Biochemist: The target is a DUF59 domain-containing protein from Actinomycetota: MAENVTLTTKGSGDSESEDQEIIGIVWSTLSQVYDPELGIDLVSLGLIYDVSKDGDTVNIKMTLTTPGCPASENLPDMAQLSVSFALKDRAKVNLDVVWDPPWDVSMMNPDTAMGLGF

The starting nanobody, numbered sequentially, is: QVQLVESGGGLVQPGGSLRLSCAASGFTSSIIGMAWFRQAPGKEREGVSWLLVFDNSATYVDSVKDRFTISRHNANNTVYLQMNMLKPEDTAIYYCAAKVTGSGPGIYGNPDYWGQGTQVTVSS

Predicted starting complex, target first:
Amino acid sequence: MAENVTLTTKGSGDSESEDQEIIGIVWSTLSQVYDPELGIDLVSLGLIYDVSKDGDTVNIKMTLTTPGCPASENLPDMAQLSVSFALKDRAKVNLDVVWDPPWDVSMMNPDTAMGLGF
Amino acid sequence: QVQLVESGGGLVQPGGSLRLSCAASGFTSSIIGMAWFRQAPGKEREGVSWLLVFDNSATYVDSVKDRFTISRHNANNTVYLQMNMLKPEDTAIYYCAAKVTGSGPGIYGNPDYWGQGTQVTVSS
């Protein structure tokens, strides 16, 4: 469950508050999707390059640690489906896999990077 | 007019404590992460601690683990850095930083906005 959606809590009450709540749900959901090879979530790996909302559509840009790796080829679809399930009919989800800039270890949560030996 | 305003720096003896504050105002985009960086004389600016807004999770570099605590006041976008057991090597200008949605790679990546910095000096 996406508990951090409350960061956009009541009091301001308009479409910007709704957008903030939705963006929070997306980040929280992605933090629970795991790379099957590493056993580490997409947010800690620094694979989520951007989450934005444009009208009724959430746009996610993500990358992969190794282009063409069979172990992670389903990861973008898993991420998109997880977010679509969490948002239901509140927004449409568009997810793009991008390769620029190339992923590197500096994008990781520092504790995660240290635990992997970087 | 986006602003990050640090306060709470000063002179303290080794073993002492300080609490830094950073007040964020004027943001029209959602803040998704807040962080503290520091820069000692003659050194590169380095990350110290990160806070993810969506789950309030905190991350620290090893050199400050168990001595520093980052926290946030949800209602007013104020982030704090409690610094305990201060050492001379903690002497630096401390900067508050923020990452907003839609700004590019990595929630732990380059912050979009920086405060002006507050000096922390640990000296006997």

Structural biologist: All structures and changes in binding here are computed predictions, unconfirmed by measurement.

Biochemist: What does T101→S in the binder do to binding strength?

Structural biologist: Predicted binding is about the same. At this CDR3 position, serine keeps threonine's hydrogen bond to the backbone of target strand residue V51, so the methyl group seems dispensable. Binder G106 gains a backbone hydrogen bond with target Y49, while binder T59 stops packing against target N109. The starting design remains the parent sequence.

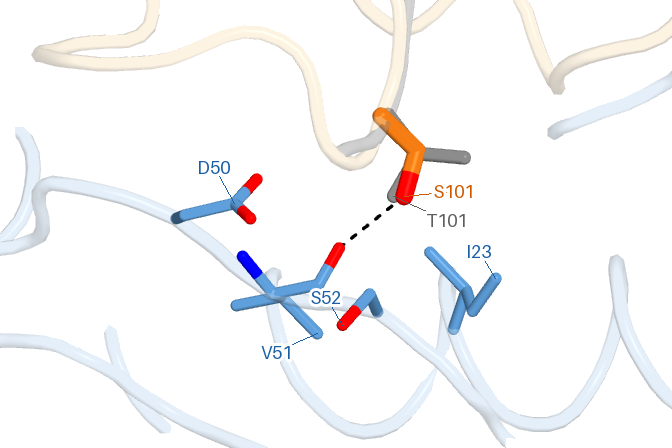
T101→S is shown with the old side chain gray, the new one orange, and target I23, D50, V51 and S52 blue. These views use one predicted model apiece and draw its polar contacts as dashes; the text goes by what most predictions agree on, which may be fewer bonds.

Biochemist: Is the effect of F54→M/D55→E/P105→A on affinity positive, negative or null?

Structural biologist: Strongly negative in the prediction, with no reliable placement of the binder. In the parent sequence, CDR2's F54 rests against target helix residues W27, S28, S31 and V43, and CDR3's P105 against target Y49 and P101. Binder D55 has no stable contact. Losing both rings may remove important packing, but no single replacement can be blamed.

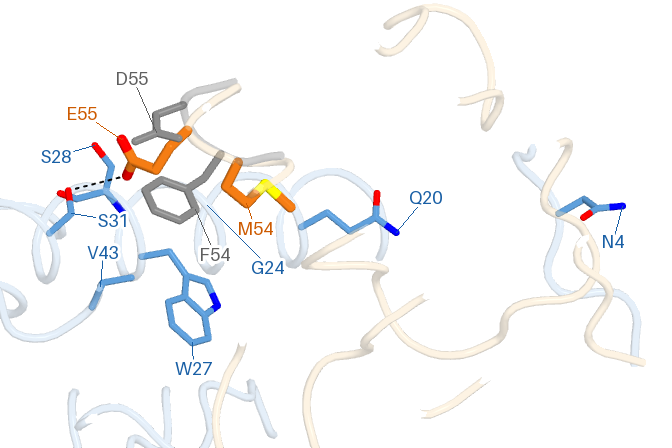
F54→M/D55→E is shown with target W27, S28, S31 and V43.

Biochemist: True or false: A58→T makes the nanobody a weaker binder.

Structural biologist: False; its modelled binding barely shifts. Neither side chain at this CDR2 position steadily touches the target. The binder moves, bringing its N77 against target L7 and separating its D62 from the similarly charged target D111, without an evident net benefit. The parent sequence stays.

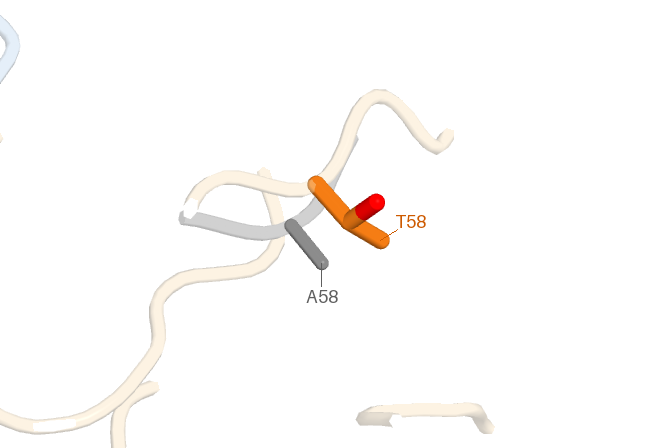
A58→T is shown with no target residue close enough to draw.

Biochemist: What is the impact of P105→K?

Structural biologist: Predicted binding strength decreases. Proline fits against target Y49 and P101, whereas lysine only grazes Y49, and the binder shifts. A compact nonpolar ring probably suits that surface better than a flexible, charged chain.

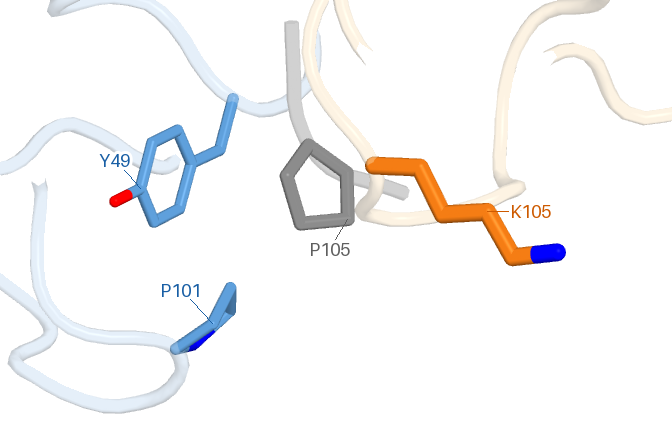
P105→K is shown beside target Y49 and P101.

Biochemist: Is G102→P positive, negative or null for affinity?

Structural biologist: Negative, by a large computed margin. This CDR3 glycine hydrogen-bonds through its backbone to target D50, while proline merely brushes target D50 and S52. Binder S103 picks up a backbone bond to D50, apparently without compensating. Proline lacks an amide hydrogen and restricts the backbone, either of which could spoil the fit along the target strand.

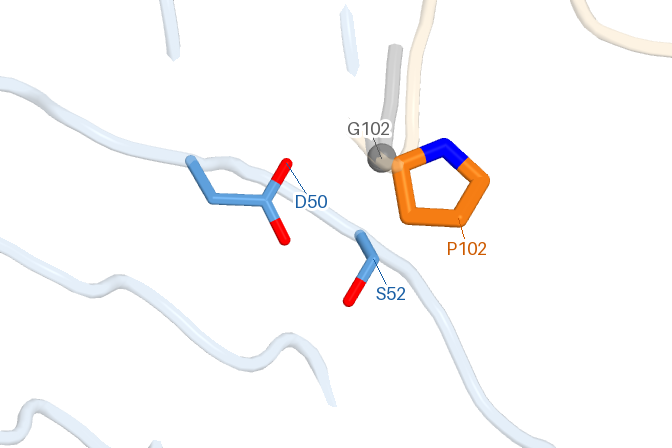
G102→P is shown beside target D50 and S52.

Biochemist: True or false: F54→N/G104→Y/P105→S weakens binding.

Structural biologist: True, it is predicted to become far weaker, and the bound arrangement is uncertain. Small polar residues replace the rings that cover target W27 and Y49, while a bulky tyrosine replaces a CDR3 glycine that hardly reaches Y49. Lost packing and crowding are both plausible, but their effects cannot be separated.

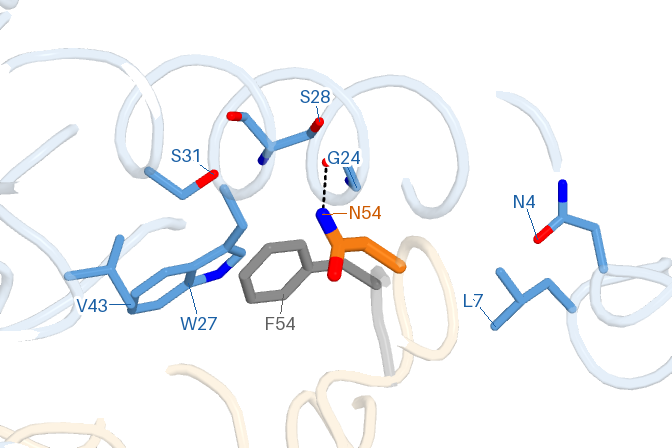
F54→N is shown with target W27, S28, S31 and V43.

Biochemist: How does S30→A/W50→Y/G106→D affect binding strength?

Structural biologist: It is essentially unaffected in the model, so the parent sequence stays. In CDR1, A30 sits more snugly against target Q20 than serine does. In CDR2, Y50 loses tryptophan's contact with target P110. CDR3 position 106 trades light contact with target I48 and Y49 for light contact with target S106 and M107.

As the binder shifts, its T101 hydrogen-bonds to target W27, and its Y108 switches its hydrogen bond from target N109 to the backbone of target V43. Gains and losses may cancel.

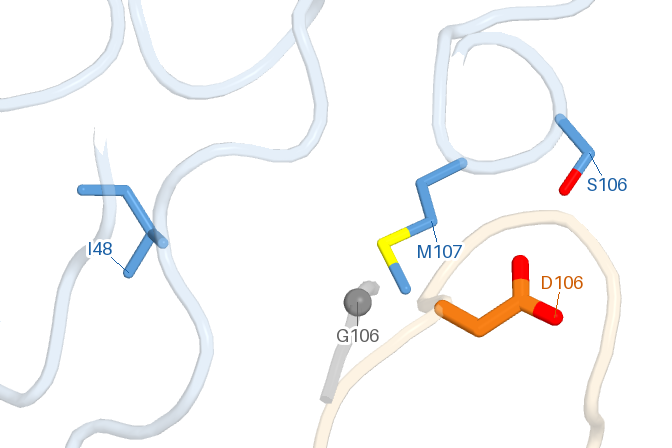
G106→D is shown with target I48, S106 and M107.

Biochemist: Is the effect of W50→Y/G106→Y/Y108→F positive, negative or null?

Structural biologist: Negative for predicted affinity, although binder Y106 hydrogen-bonds to target D104 and leans on target M107. Binder F108 still covers target M108, N109 and P110 and reaches V43 and S44, but has no hydroxyl for bonding to N109. Binder T59 also lets go of N109, and position 50 of P110. A looser hold on this patch may outweigh the gains.

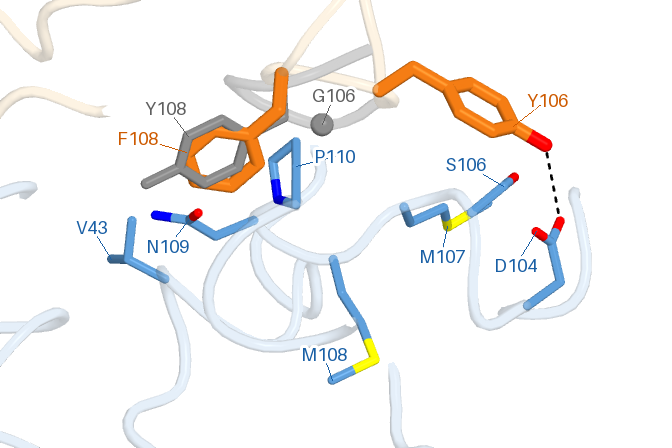
G106→Y/Y108→F is shown with target D104, M107, N109 and P110.

Biochemist: True or false: G33→M/A58→T/T101→S makes it a weaker binder.

Structural biologist: False, it is predicted to bind more strongly, and this variant becomes the parent sequence. Binder S101 packs against target helix residue I23, where threonine bonds to target V51, and binder G106 gains a backbone bond with target Y49. Positions 33, in CDR1, and 58 make no steady target contact before or after.

A58→T and T101→S each change little alone, which points to G33→M or to the combination. Methionine might support the loops from within, but the contacts do not establish that.

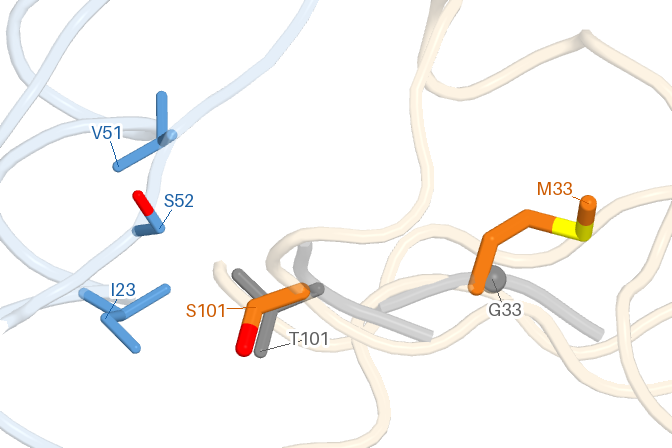
G33→M/T101→S is shown with target I23, V51 and S52.

Biochemist: What does G102→K do to this parent sequence's binding?

Structural biologist: Computed binding strength decreases. Lysine keeps the backbone bond to target D50 and adds packing against target S52, but loses the backbone pairing glycine now has with target V51. The binder shifts, and its G106 loses the bond to target Y49. Glycine probably lets the loop lie closer along the strand.

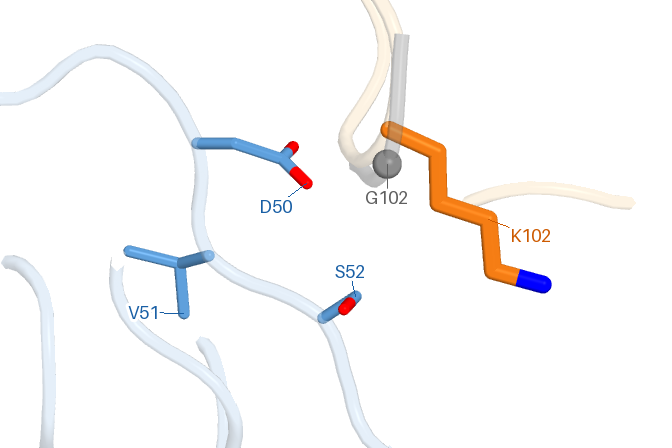
G102→K is shown beside target D50, V51 and S52.

Biochemist: Is S101→Y positive, negative or null for affinity?

Structural biologist: Negative, according to the prediction. Tyrosine keeps the contact with target I23 and adds target S52. Binder S30 also gains a hydrogen bond to target Q20, and binder D62 meets target M114. These gains do not explain the decline, though the large ring may be awkward to accommodate.

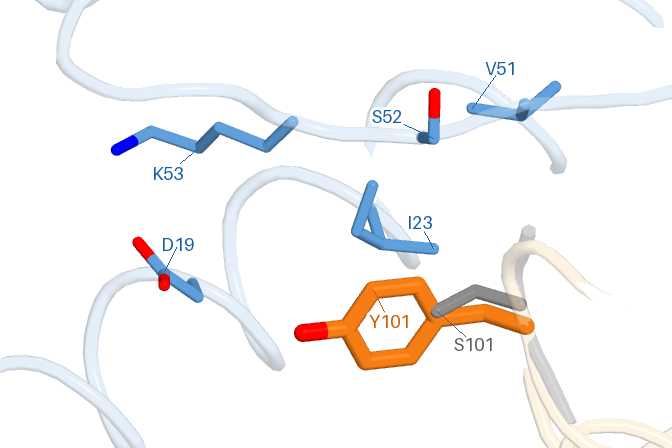
S101→Y is shown with target I23, V51 and S52.

Biochemist: True or false: G102→N/I107→L/Y108→N weakens binding.

Structural biologist: True, expected binding is much weaker, and no trustworthy complex emerges. In the parent sequence, these CDR3 residues reach different parts of the target: glycine bonds to D50 and V51, isoleucine touches W27, and tyrosine covers M108, N109 and P110. Disturbing them together may leave the loop poorly anchored.

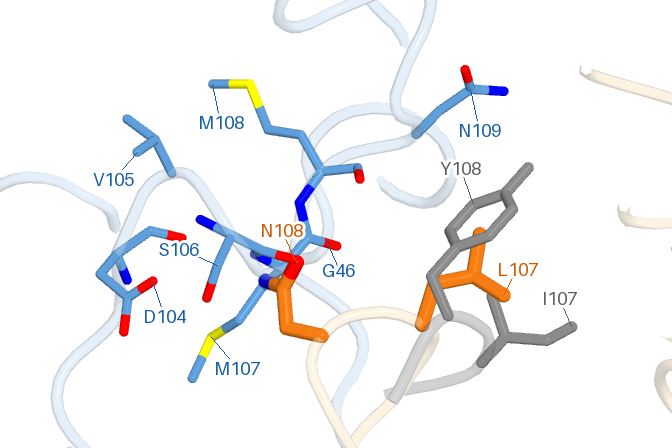
I107→L/Y108→N is overlaid on the parent sequence's pose, near target M107, M108 and N109.

Biochemist: What is the impact of V53→T?

Structural biologist: Predicted binding strength increases, and this variant becomes the parent sequence. Threonine swaps a methyl for a hydroxyl at a CDR2 position with no stable target contact either way, so the effect is probably indirect. The binder settles differently: its S101 leaves target I23 and hydrogen-bonds to target W27, and its D62 meets target M114. Binder F54 and T59 lose packing against target S31 and D111, respectively. The new bond to W27 may contribute.

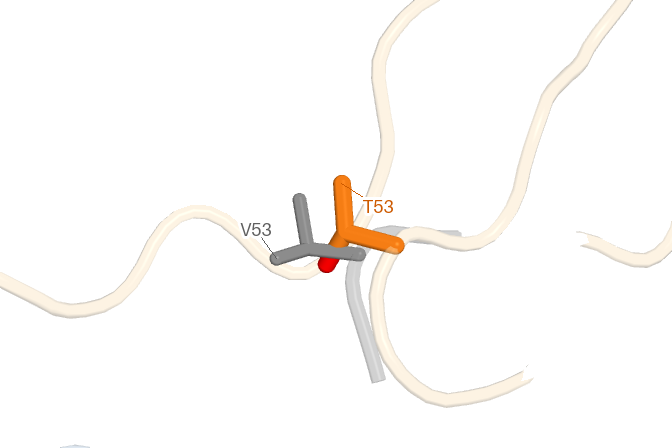
V53→T is shown with no target residue within drawing range.

Biochemist: Is the effect of S103→N positive, negative or null?

Structural biologist: Roughly null in the model, and it is not carried forward. Both residues hydrogen-bond to target D50 through the CDR3 backbone, which may be why this side-chain swap matters little.

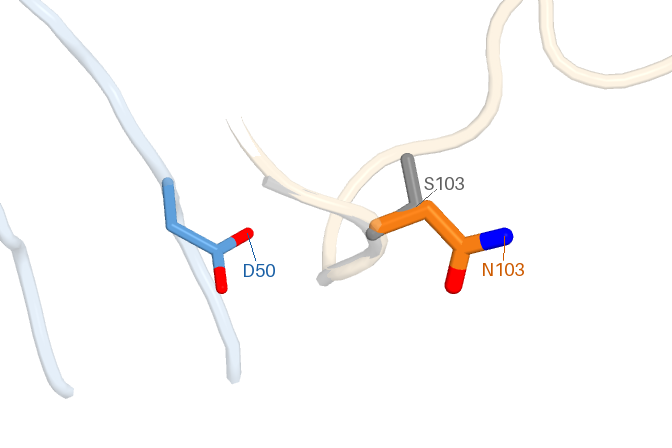
S103→N is shown beside target D50.

Biochemist: True or false: I32→Y/G104→S/Y108→H makes it a weaker binder.

Structural biologist: True, far weaker by prediction, with its position on the target unresolved. In the parent sequence, CDR1's I32 lies against target W27, binder G104 skims target Y49 and D50, and binder Y108 packs around and bonds to target N109. Tyrosine could crowd W27, and histidine could fall short of N109, but neither replacement is isolated.

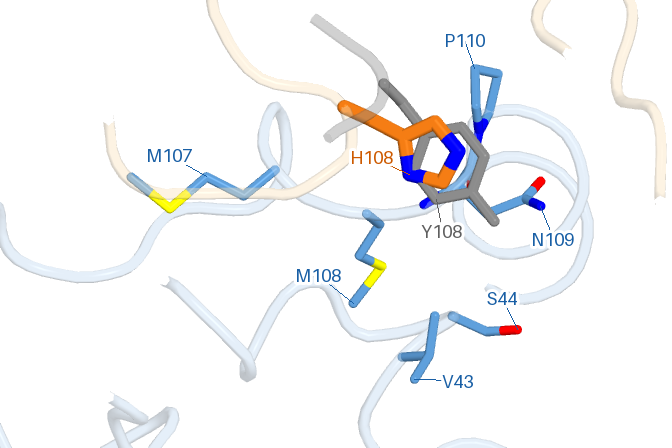
Y108→H is shown with target M108, N109 and P110.

Biochemist: How does I32→Y/S103→K/Y108→I affect binding strength?

Structural biologist: Modelled binding drops sharply, again without a dependable structure. Binder position 103 bonds to target D50 through its backbone, which lysine could in principle preserve. Likelier causes are the added bulk beside target W27 and the loss of the ring and hydroxyl at target N109, though that is an inference.

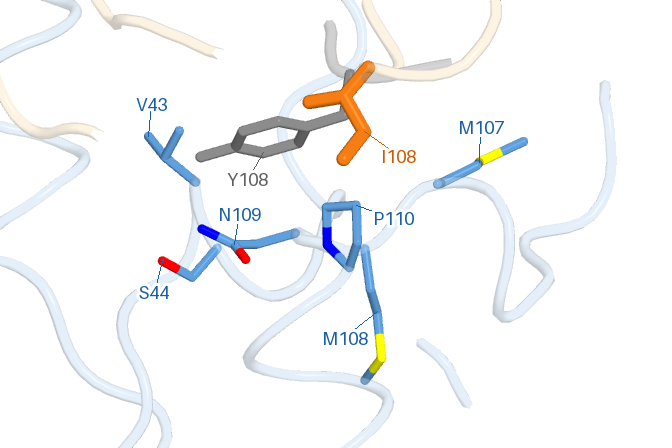
Y108→I is overlaid on the parent sequence's pose, near target M108, N109 and P110.

Biochemist: Is T28→V/S30→N/F54→H positive, negative or null for affinity?

Structural biologist: Strongly negative, as computed. In CDR1, V28 loses threonine's backbone bond to target Q20, and N30 only brushes Q20, where serine rests on target I23. Binder H54 still meets target W27 and S28 and adds G24, but is more polar than phenylalanine. Farther away, binder S101 loses its bonds to target W27 and V51, and binder G102 its pairing with V51, suggesting that the disturbance spreads to CDR3.

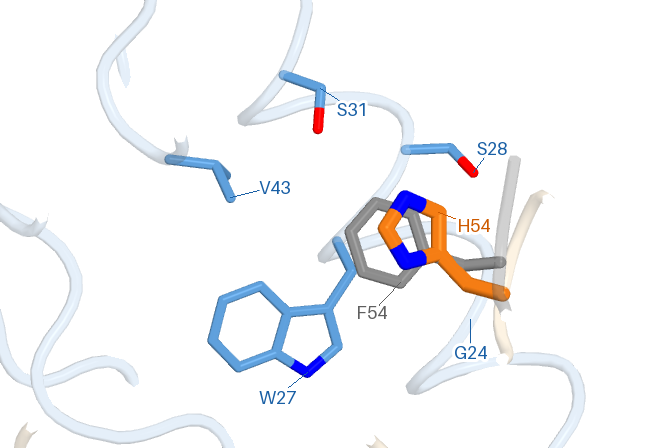
F54→H is shown with target G24, W27 and S28.

Biochemist: Which design is best overall?

Structural biologist: The one carrying G33→M/V53→T/A58→T/T101→S, predicted to bind far better than the start, with a confidently modelled interface. Its sequence is: QVQLVESGGGLVQPGGSLRLSCAASGFTSSIIMMAWFRQAPGKEREGVSWLLTFDNSTTYVDSVKDRFTISRHNANNTVYLQMNMLKPEDTAIYYCAAKVSGSGPGIYGNPDYWGQGTQVTVSS

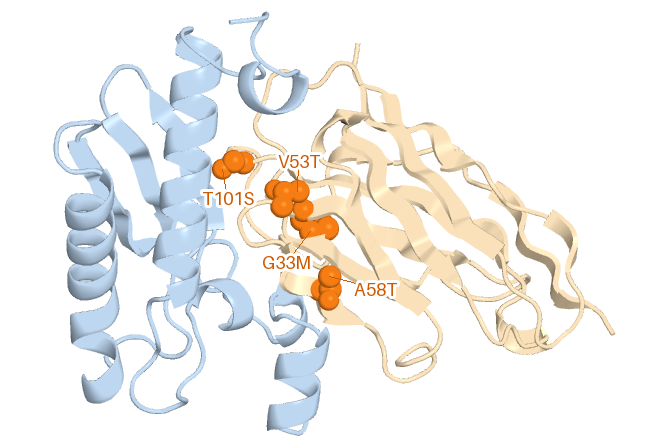
The whole complex is shown with the target pale blue, the binder pale orange and the side chains of G33→M/V53→T/A58→T/T101→S as orange spheres.

Biochemist: What does this target want from a binder?

Structural biologist: The predictions favor nonpolar packing around target W27, supplied by binder I32 and F54, with binder T28 and S30 meeting target Q20 and I23 nearby. Along the target strand from Y49 to V51, they favor a close-fitting CDR3: a small hydroxyl-bearing residue at 101, glycine at 102 and proline at 105. Position 103 bonds through its backbone and accepts serine or asparagine.

At target M108, N109 and P110, they favor the ring and hydroxyl of binder Y108, supported by binder W50 and T59, while framework K65 forms a salt bridge with target D111. Positions without direct contact matter too: the predictions favor binder T53, and M33 in combination with T58 and S101.

They disfavor proline or lysine at binder position 102, tyrosine at 101 and lysine at 105. Every variant replacing binder I32, F54 or Y108 also fares worse, although always with other replacements present. Above all, they argue against trading the backbone hydrogen bonds along the target strand for extra side-chain contact.